# Mutations in a minibinder against catenin alpha 3

Target, catenin alpha 3 from Neognathae: QTFTVEKLLEPLIIQVTTLVNCPQNPSSKKKGRSKRARVLLASVEEATWNLLDKGEKIAKEAIVFKEELHAALADVQKESQALKVSAEAFTSDPCYLPKRQAVVQAARSLLTAVTRLLVLADMVDVAYLLEHLTVVSRI

Starting design, a 72-residue minibinder: LSKATLILAAFTLLLNVFAMELQGIDDPEIKKKMIKIAKKMVKEVKKYSDDEEITKQADKAEEFVEEIEEDN

Backbone model:
């Protein structure tokens, strides 16, 4: 399976831009938000574990950017914990605007960390290609 | 383990985070746009994934997005 990181990153960039630039609604009246948020948090935690597991396997096999891959994985785990903490606090007090802003910031930080991981993983192939192109162009 | 599998796992994680943030959005135009993006992400994950765990997580995210859409 081949597709570009750019195609995957485009929706994520739009998402981050939308969340950051969206005027915050200070009240939410949707029933059941607290229950759905808890289920979604558990799903996010499970998806985080799966990503870290798969990323660790790639990092173990990597020759280039191995240390950087491990650092990116550690950052994903750190930001996932920050998101969990802020989301749990927001769920307890959903009408408190500073806690909503904290959740948005934590989500942005997690997206940034994941994007860096994806760029590093893609750069393994790009670095290999650039090395070959550089050798060819010198001849 | 392939780079494509890692990318799909990351996309699925972000899809679940996206679903979580989506339920806090009250602007109907922005919410509609973000629902459309989330459905695209689900479609791409399912199209390319041969990993059972990734597909399961994409299905969970899709269910949440559909629930949020129905709450409109």
């Amino acid at each position: 399976q081949t597709f570009t990181v750019e195609k995957l990153l485009e929706p994520l960039i739009i998402q981050v831009t939308t969340l950051v630039n969206c005027p915050q609604n200070p009240s939410s009246k949707k029933k059941g938000r607290s229950k759905r948020a808890r289920v979604l948090l558990a799903s996010v935690e499970e998806a985080t574990w799966n990503l870290l597991d798969k990323g660790e396997k790639i990092a173990k096999e990597a020759i280039v950017f191995k240390e950087e891959l491990h650092a990116a994985l550690a950052d994903v785990q750190k930001e996932s914990q920050a998101l969990k903490v802020s989301a749990e606090a927001f769920t307890s007090d959903p009408c408190y605007l500073p806690k909503r802003q904290a959740v948005v910031q934590a989500a942005r930080s997690l997206l940034t960390a994941v994007t860096r991981l994806l760029v590093l993983a893609d750069m393994v192939d790009v670095a290999y290609l650039l090395e070959h192109l550089t050798v060819v162009s010198r001849i | 383990l392939s780079k494509a599998t890692l990318i799909l796992a990351a996309f699925t994680l972000l899809l679940n985070v996206f679903a979580m943030e989506l339920q806090g959005i009250d602007d109907p135009e922005i919410k509609k746009k973000m629902i459309k993006i989330a459905k695209k992400m689900v479609k791409e994950v399912k199209k390319y994934s041969d990993d059972e765990e990734i597909t399961k997580q994409a299905d969970k995210a899709e269910e949440f997005v559909e629930e949020i859409e129905e709450d409109n």

The target site is mostly helical, with a hydrophobic surface that includes Leu12, Val44, Leu51 and Leu118, bordered by charged residues such as Arg36, Glu46, Lys54 and Asp122. The binder starts with its first helix along this surface and its second and third helices on the flanks. All structures and outcomes here come from computation, and no affinity is measured. Every mutation is in the binder, and each trial is made from, and compared with, the best design so far.

## Trial 1

The mutations are leucine 8 to methionine, lysine 60 to threonine and aspartate 71 to alanine. The old residues, respectively, touch target Phe3 and form salt bridges with target Glu46 and Arg36. Predicted binding is essentially unchanged, and the starting design stays. The binder shifts and loses these interactions, but gains contacts with target Ser43, Asn50 and Ile58 that may compensate.

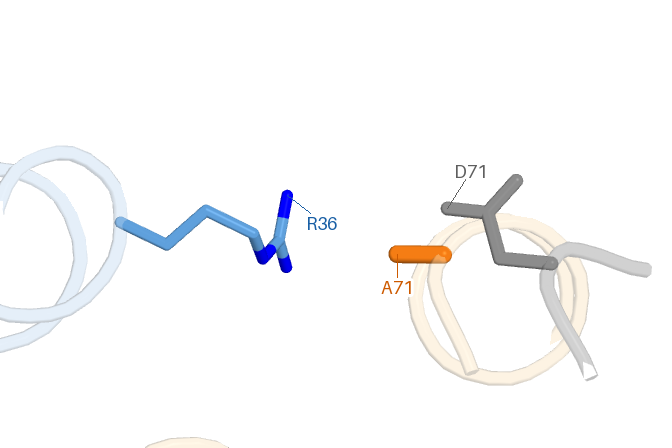
Aspartate 71 to alanine near target Arg36, with the old binder laid onto the new pose, the old side chain gray, the new one orange and the target blue. The close-ups each come from a single predicted structure, whose polar contacts are dashed; the text counts only contacts that most of the models share.

## Trial 2

This trial changes leucine 1 to phenylalanine, phenylalanine 11 to methionine and glutamate 21 to phenylalanine. Leu1 lies against target Lys54, Lys57 and Ile58, Phe11 against target Leu8, and Glu21 against target Leu19. The combination is predicted to strengthen binding and is carried forward. Phe1 retains only target Lys57, Met11 adds target Leu9, and Phe21 extends to target Val20, Val103, Val104 and Ala107. Replacing a charge with a ring in this hydrophobic patch plausibly helps, although that mutation is not isolated.

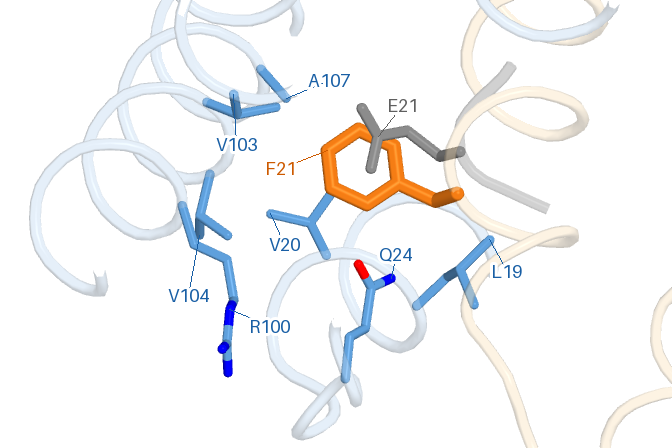
Glutamate 21 to phenylalanine, with target Leu19, Val20, Val103, Val104 and Ala107.

## Trial 3

At the end of the first helix, the mutations are glutamine 23 to asparagine and glycine 24 to tyrosine. Gln23 hydrogen-bonds to target Arg36, while Gly24 only grazes the target. The modelled interface improves, and both mutations are kept. Asn23 preserves that bond and adds backbone-mediated hydrogen bonds with target Arg33. Tyr24 rests against target Arg33, Ala37, Phe90 and Pro94, probably filling space that glycine leaves empty.

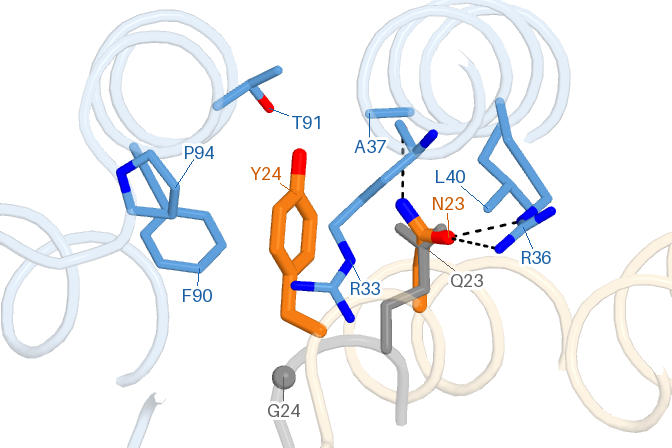
Glutamine 23 to asparagine and glycine 24 to tyrosine, with target Arg33, Arg36, Ala37, Phe90 and Pro94.

## Trial 4

The mutations are lysine 3 to arginine and glutamate 67 to arginine. Lys3 pairs with target Asp122 and Asp125, and Glu67 with target Arg36. This variant is predicted to bind more weakly and is set aside. In a shifted pose, Arg3 keeps its salt bridges, but Arg67 has no stable partner. Placing a positive charge near target Arg36 is a likely cost.

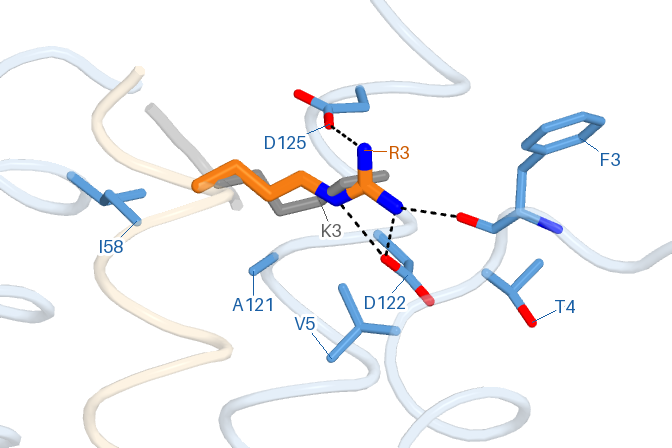
Lysine 3 to arginine, with target Phe3, Val5, Asp122 and Asp125.

## Trial 5

Late in the third helix, the changes are isoleucine 68 to proline and aspartate 71 to arginine. Ile68 leans on target Arg36, and Asp71 forms a salt bridge with it. The pair is expected to hurt and is dropped. Neither new residue holds a contact. Proline may disrupt the helix, and arginine could repel the target's arginine.

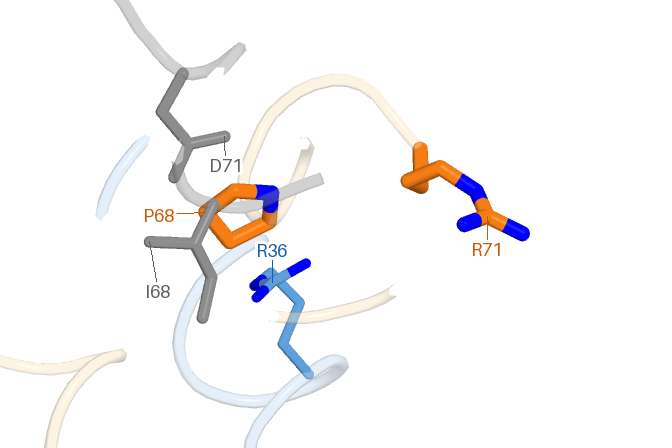
Isoleucine 68 to proline and aspartate 71 to arginine near target Arg36, with the old binder laid onto the new pose.

## Trial 6

The first helix receives alanine 10 to tryptophan and asparagine 16 to serine. Ala10 touches target Leu118, while Asn16 hydrogen-bonds to target Ser43 and touches Val44. Predicted binding is reduced, so neither is kept. Trp10 additionally reaches target Val5 and Val114, but Ser16 loses the hydrogen bond, and binder Leu13 leaves target Val44. The large ring may crowd a close-fitting helix.

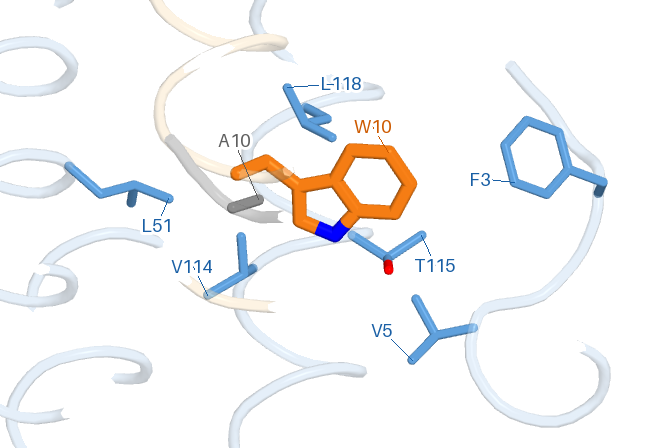
Alanine 10 to tryptophan, with target Val5, Val114 and Leu118.

## Trial 7

This trial combines phenylalanine 21 to tyrosine with phenylalanine 64 to asparagine. Phe21 sits among target Val16, Leu19, Val103, Val104 and Ala107, and Phe64 covers target Arg36, Val39 and Leu40. The modelled interface deteriorates, and the variant is discarded. Tyr21 hydrogen-bonds to the backbone of target Val20 but leaves Val16, Val103 and Ala107. Asn64 bonds to target Ser43 but leaves Arg36 and Val39. The new hydrogen bonds apparently do not repay the lost nonpolar packing.

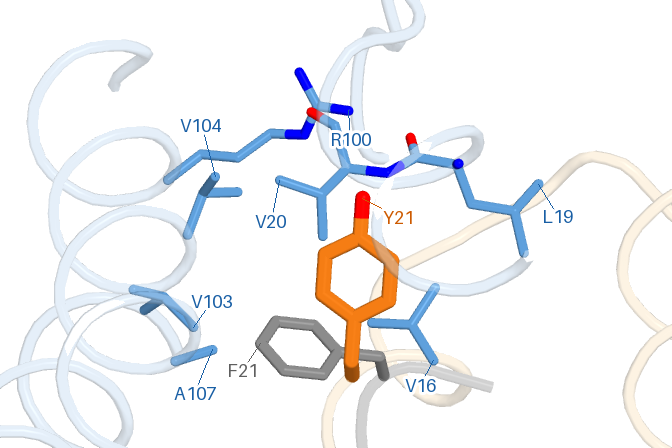
Phenylalanine 21 to tyrosine, with target Val16, Leu19, Val20, Val103, Val104 and Ala107.

## Trial 8

The mutations are leucine 14 to threonine and lysine 56 to arginine. Leu14 contacts target Leu9, Leu12 and Leu111, and Lys56 pairs with target Glu46. The variant is predicted to bind more tightly and becomes the best design so far. Arg56 keeps the salt bridge, while Thr14 only brushes the target. The contacts do not explain the gain.

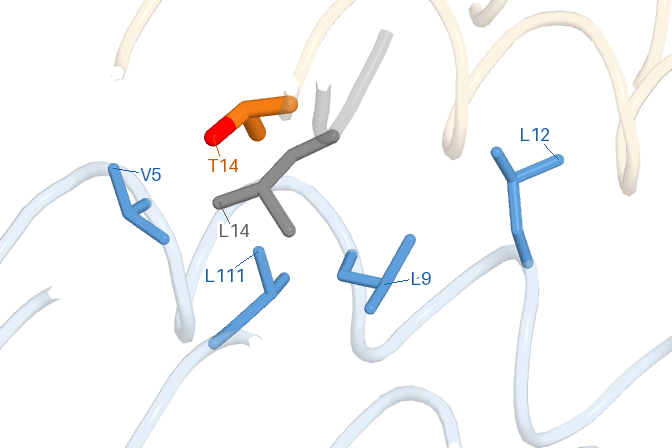
Leucine 14 to threonine, with target Val5, Leu9, Leu12 and Leu111.

## Trial 9

Here the changes are phenylalanine 18 to valine, methionine 34 to tryptophan and methionine 41 to leucine. Phe18 touches target Leu12, Met34 target Pro11 and Leu12, and Met41 target Leu8. Predicted binding is about the same, and none is adopted. Each replacement keeps its partners, suggesting that this flank accepts hydrophobic side chains of varied size.

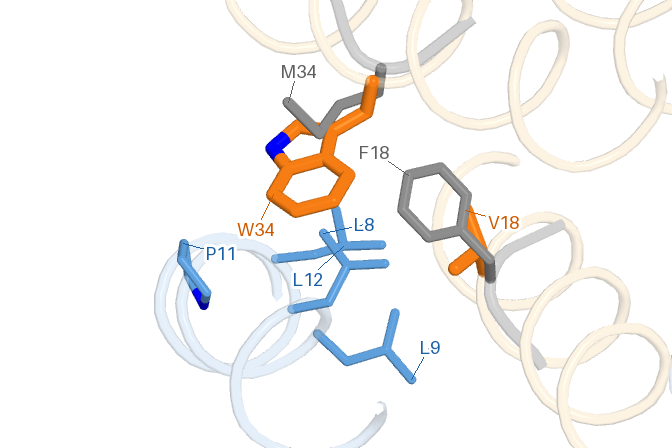
Phenylalanine 18 to valine and methionine 34 to tryptophan, with target Leu8, Leu9, Pro11 and Leu12.

## Trial 10

Early in the third helix, the mutations are glutamate 53 to arginine and isoleucine 54 to aspartate. Glu53 touches target Asn50 and lies near the like-charged Glu46, while Ile54 rests on target Lys54. Together they are predicted to weaken binding and are not retained. Both new residues hydrogen-bond to target Asn50, Arg53 pairs with target Asp53, and Asp54 with target Lys54. These favorable-looking contacts leave the result unexplained, though losing the isoleucine's packing may matter.

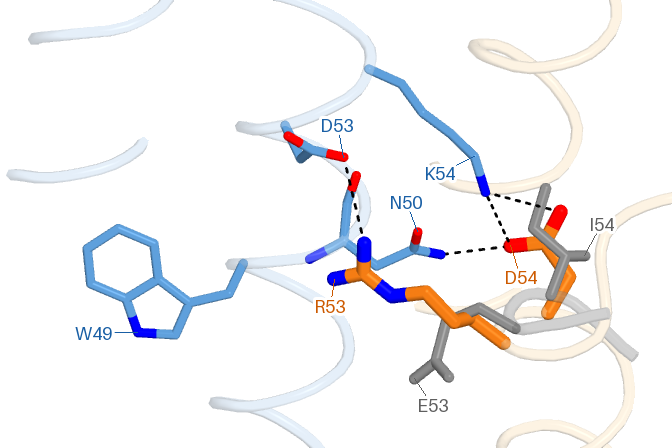
Glutamate 53 to arginine and isoleucine 54 to aspartate, with target Asn50, Asp53 and Lys54.

## Trial 11

Three starting residues return: phenylalanine 21 to glutamate, asparagine 23 to glutamine and tyrosine 24 to glycine. Phe21 now contacts target Leu9, Leu12, Val16, Val103, Val104 and Ala107. Asn23 bonds to target Arg33 and Arg36, and Tyr24 touches target Arg33, Ala37 and Phe90 and bonds to Thr91. Predicted binding is sharply reduced, so the reversions are dropped. The pose shifts, Glu21 leaves most of its patch, Gln23 loses target Arg36, and Gly24 makes only a backbone bond to target Arg100. These positions probably anchor the helix end as a group.

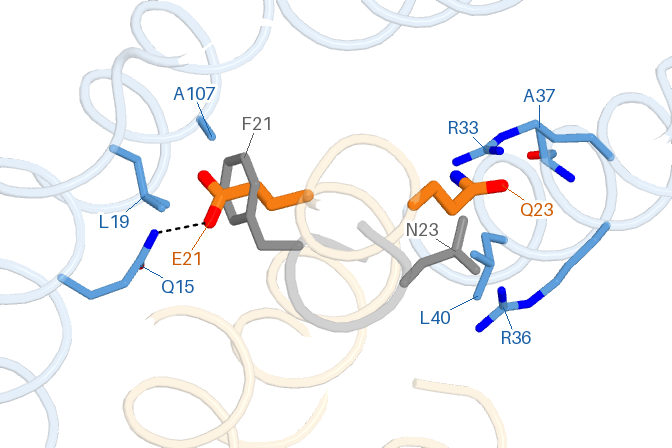
Phenylalanine 21 to glutamate and asparagine 23 to glutamine, with target Gln15, Arg33, Arg36 and Ala107.

## Trial 12

The mutations are leucine 13 to phenylalanine, isoleucine 25 to proline and isoleucine 54 to leucine. Leu13 lies on target Val44, Ala47 and Thr48, Ile25 in a loop on target Gln15, and Ile54 on target Lys54. The modelled interface deteriorates greatly, and all three are discarded. Phe13 trades target Val44 for Leu51, Leu110 and Val114, while Pro25 and Leu54 scarcely reach the target. Proline may also distort the loop, since neighboring Tyr24 loses target Ala37.

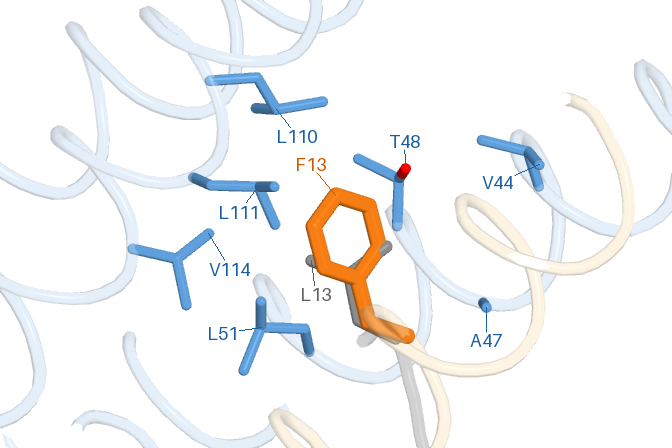
Leucine 13 to phenylalanine, with target Val44, Ala47, Thr48, Leu51, Leu110 and Val114.

## Trial 13

This trial pairs alanine 9 to aspartate with phenylalanine 21 to leucine. Ala9 touches target Leu51, and Phe21 occupies the patch around target Val103. The mutations are expected to hurt and are not kept. The binder shifts, and Asp9 forms a salt bridge with target Lys54 as binder Asp51 loses its own. Leu21 reaches only target Ala107, suggesting that hydrophobicity without the ring's size and shape is insufficient.

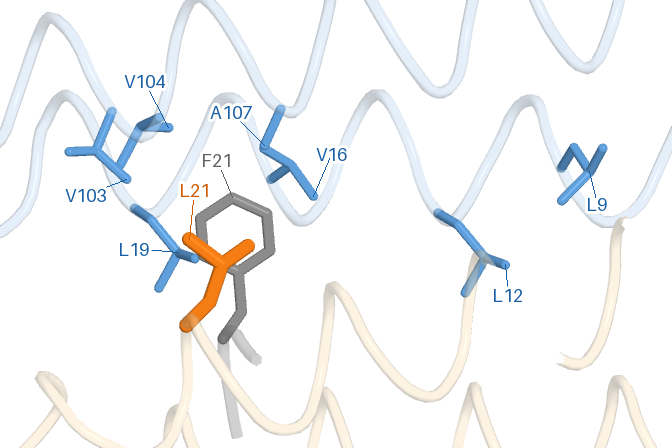
Phenylalanine 21 to leucine, with target Leu9, Leu12, Val16, Val103, Val104 and Ala107.

## Trial 14

The third helix receives arginine 56 to glutamate and glutamine 57 to lysine. Arg56 pairs with target Glu46, while Gln57 bonds to that residue's backbone and touches target Ala47. Predicted binding is reduced, and the pair is set aside. Neither replacement makes a lasting contact, and binder Asp51 and Glu53 also disengage. An acid near target Glu46 may push this stretch away.

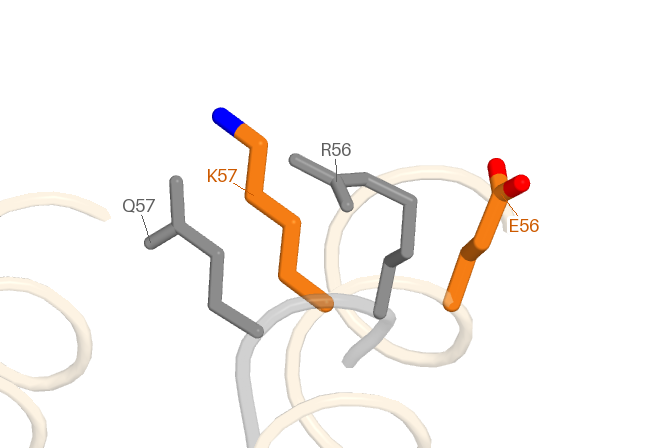
Arginine 56 to glutamate and glutamine 57 to lysine, with the old binder laid onto the new pose and no target residue near enough to draw.

## Trial 15

The mutations are lysine 3 to arginine, phenylalanine 18 to leucine and phenylalanine 64 to tyrosine. Lys3 pairs with target Asp122 and Asp125, Phe18 touches target Leu12, and Phe64 covers target Arg36, Val39 and Leu40. Predicted binding is effectively unchanged, so the best design so far stands. Arg3 and Tyr64 keep their partners, while Leu18 loses its contact. The apparent tolerance of Arg3 points toward Arg67 as the problem in trial 4.

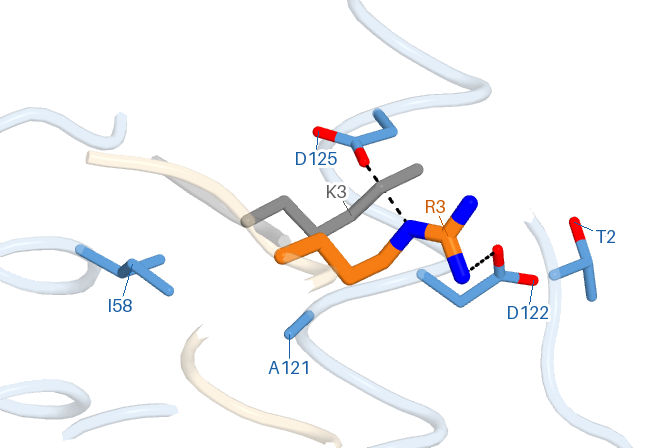
Lysine 3 to arginine, with target Ala121, Asp122 and Asp125.

## Trial 16

The changes are leucine 6 to isoleucine and phenylalanine 21 to tyrosine. Leu6 nestles among target Leu51, Lys54, Ile58, Leu117 and Leu118, and Phe21 fills its hydrophobic patch. The variant is predicted to bind much more weakly and is dropped. With the pose shifted, Ile6 loses target Lys54 and Leu118, and Tyr21 keeps only target Val104. Earlier side-chain branching and an added hydroxyl may loosen both ends of the helix.

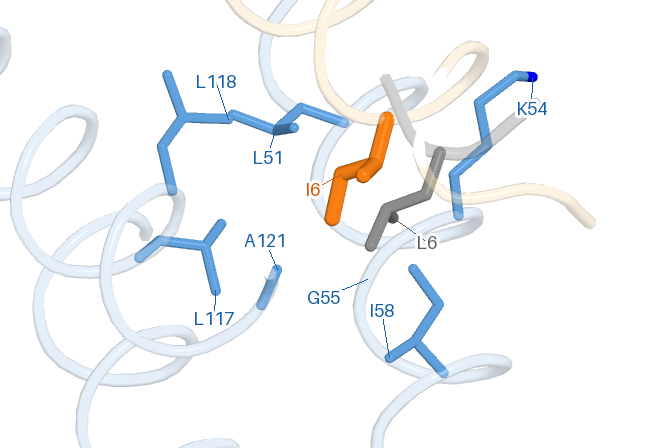
Leucine 6 to isoleucine, with target Leu51, Lys54, Ile58, Leu117 and Leu118.

## Trial 17

The mutations are leucine 13 to methionine and isoleucine 54 to phenylalanine. Leu13 contacts target Val44, Ala47 and Thr48, and Ile54 contacts target Lys54. The pair is predicted to weaken binding and is not adopted. Met13, like Phe13, leaves target Val44 and reaches Leu110 and Val114. Phe54 makes only glancing contact, and binder Asp51, Glu53 and Gln57 lose interactions, suggesting a poorer seat for the third helix.

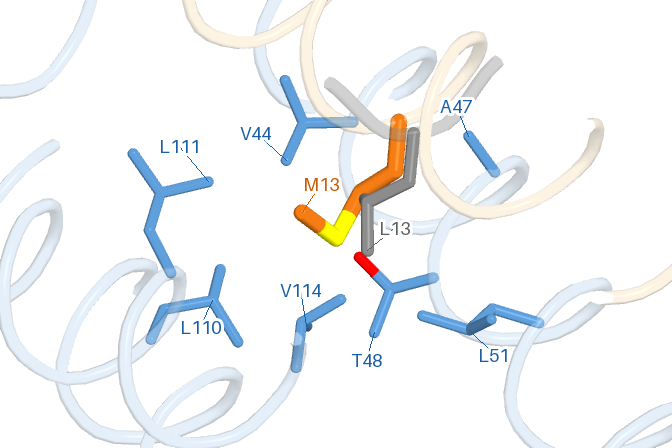
Leucine 13 to methionine, with target Val44, Ala47, Thr48, Leu110 and Val114.

## The final design

The best design overall comes from trial 8 and carries the mutations of trials 2, 3 and 8. Its modelled interface is confident, and it is predicted to bind much more tightly than the starting design.

Final sequence: FSKATLILAAMTLTLNVFAMFLNYIDDPEIKKKMIKIAKKMVKEVKKYSDDEEITRQADKAEEFVEEIEEDN

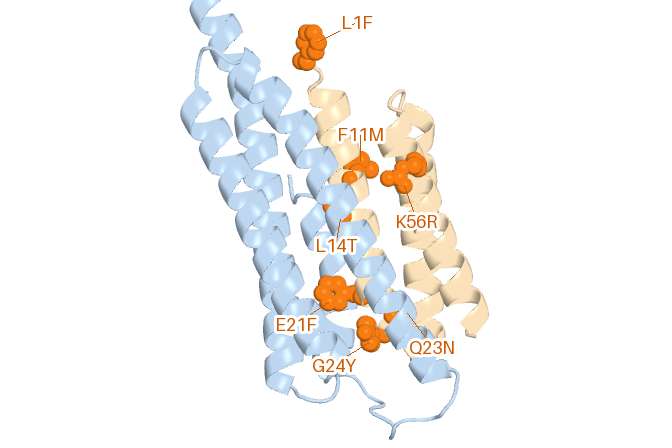
The final complex, with the target pale blue, the binder pale orange and side chains that differ from the start as orange spheres.

## What the target wants from a binder

Because mutations always come in groups, preferences at single positions are inferences. The predictions favor a hydrophobic first helix, with leucines at binder positions 6 and 13, alanines at 9 and 10, and phenylalanine at 21 against target Val103, Val104 and Ala107. They favor ending that helix with Asn23 bonded to target Arg33 and Arg36, and Tyr24 against target Phe90.

Around this core, the predictions favor a positive binder residue at 3 for target Asp122 and Asp125, and arginine at 56 for target Glu46. They also favor isoleucine at 54, an aromatic ring at 64, and an acid at 67 facing target Arg36. Binder positions 18, 34 and 41 appear tolerant of other hydrophobic residues.

The changes to avoid, on these predictions, are glutamate, tyrosine or leucine at binder position 21, proline at 25 or 68, like charges facing target Arg36 or Glu46, and polar contacts gained at the expense of hydrophobic packing.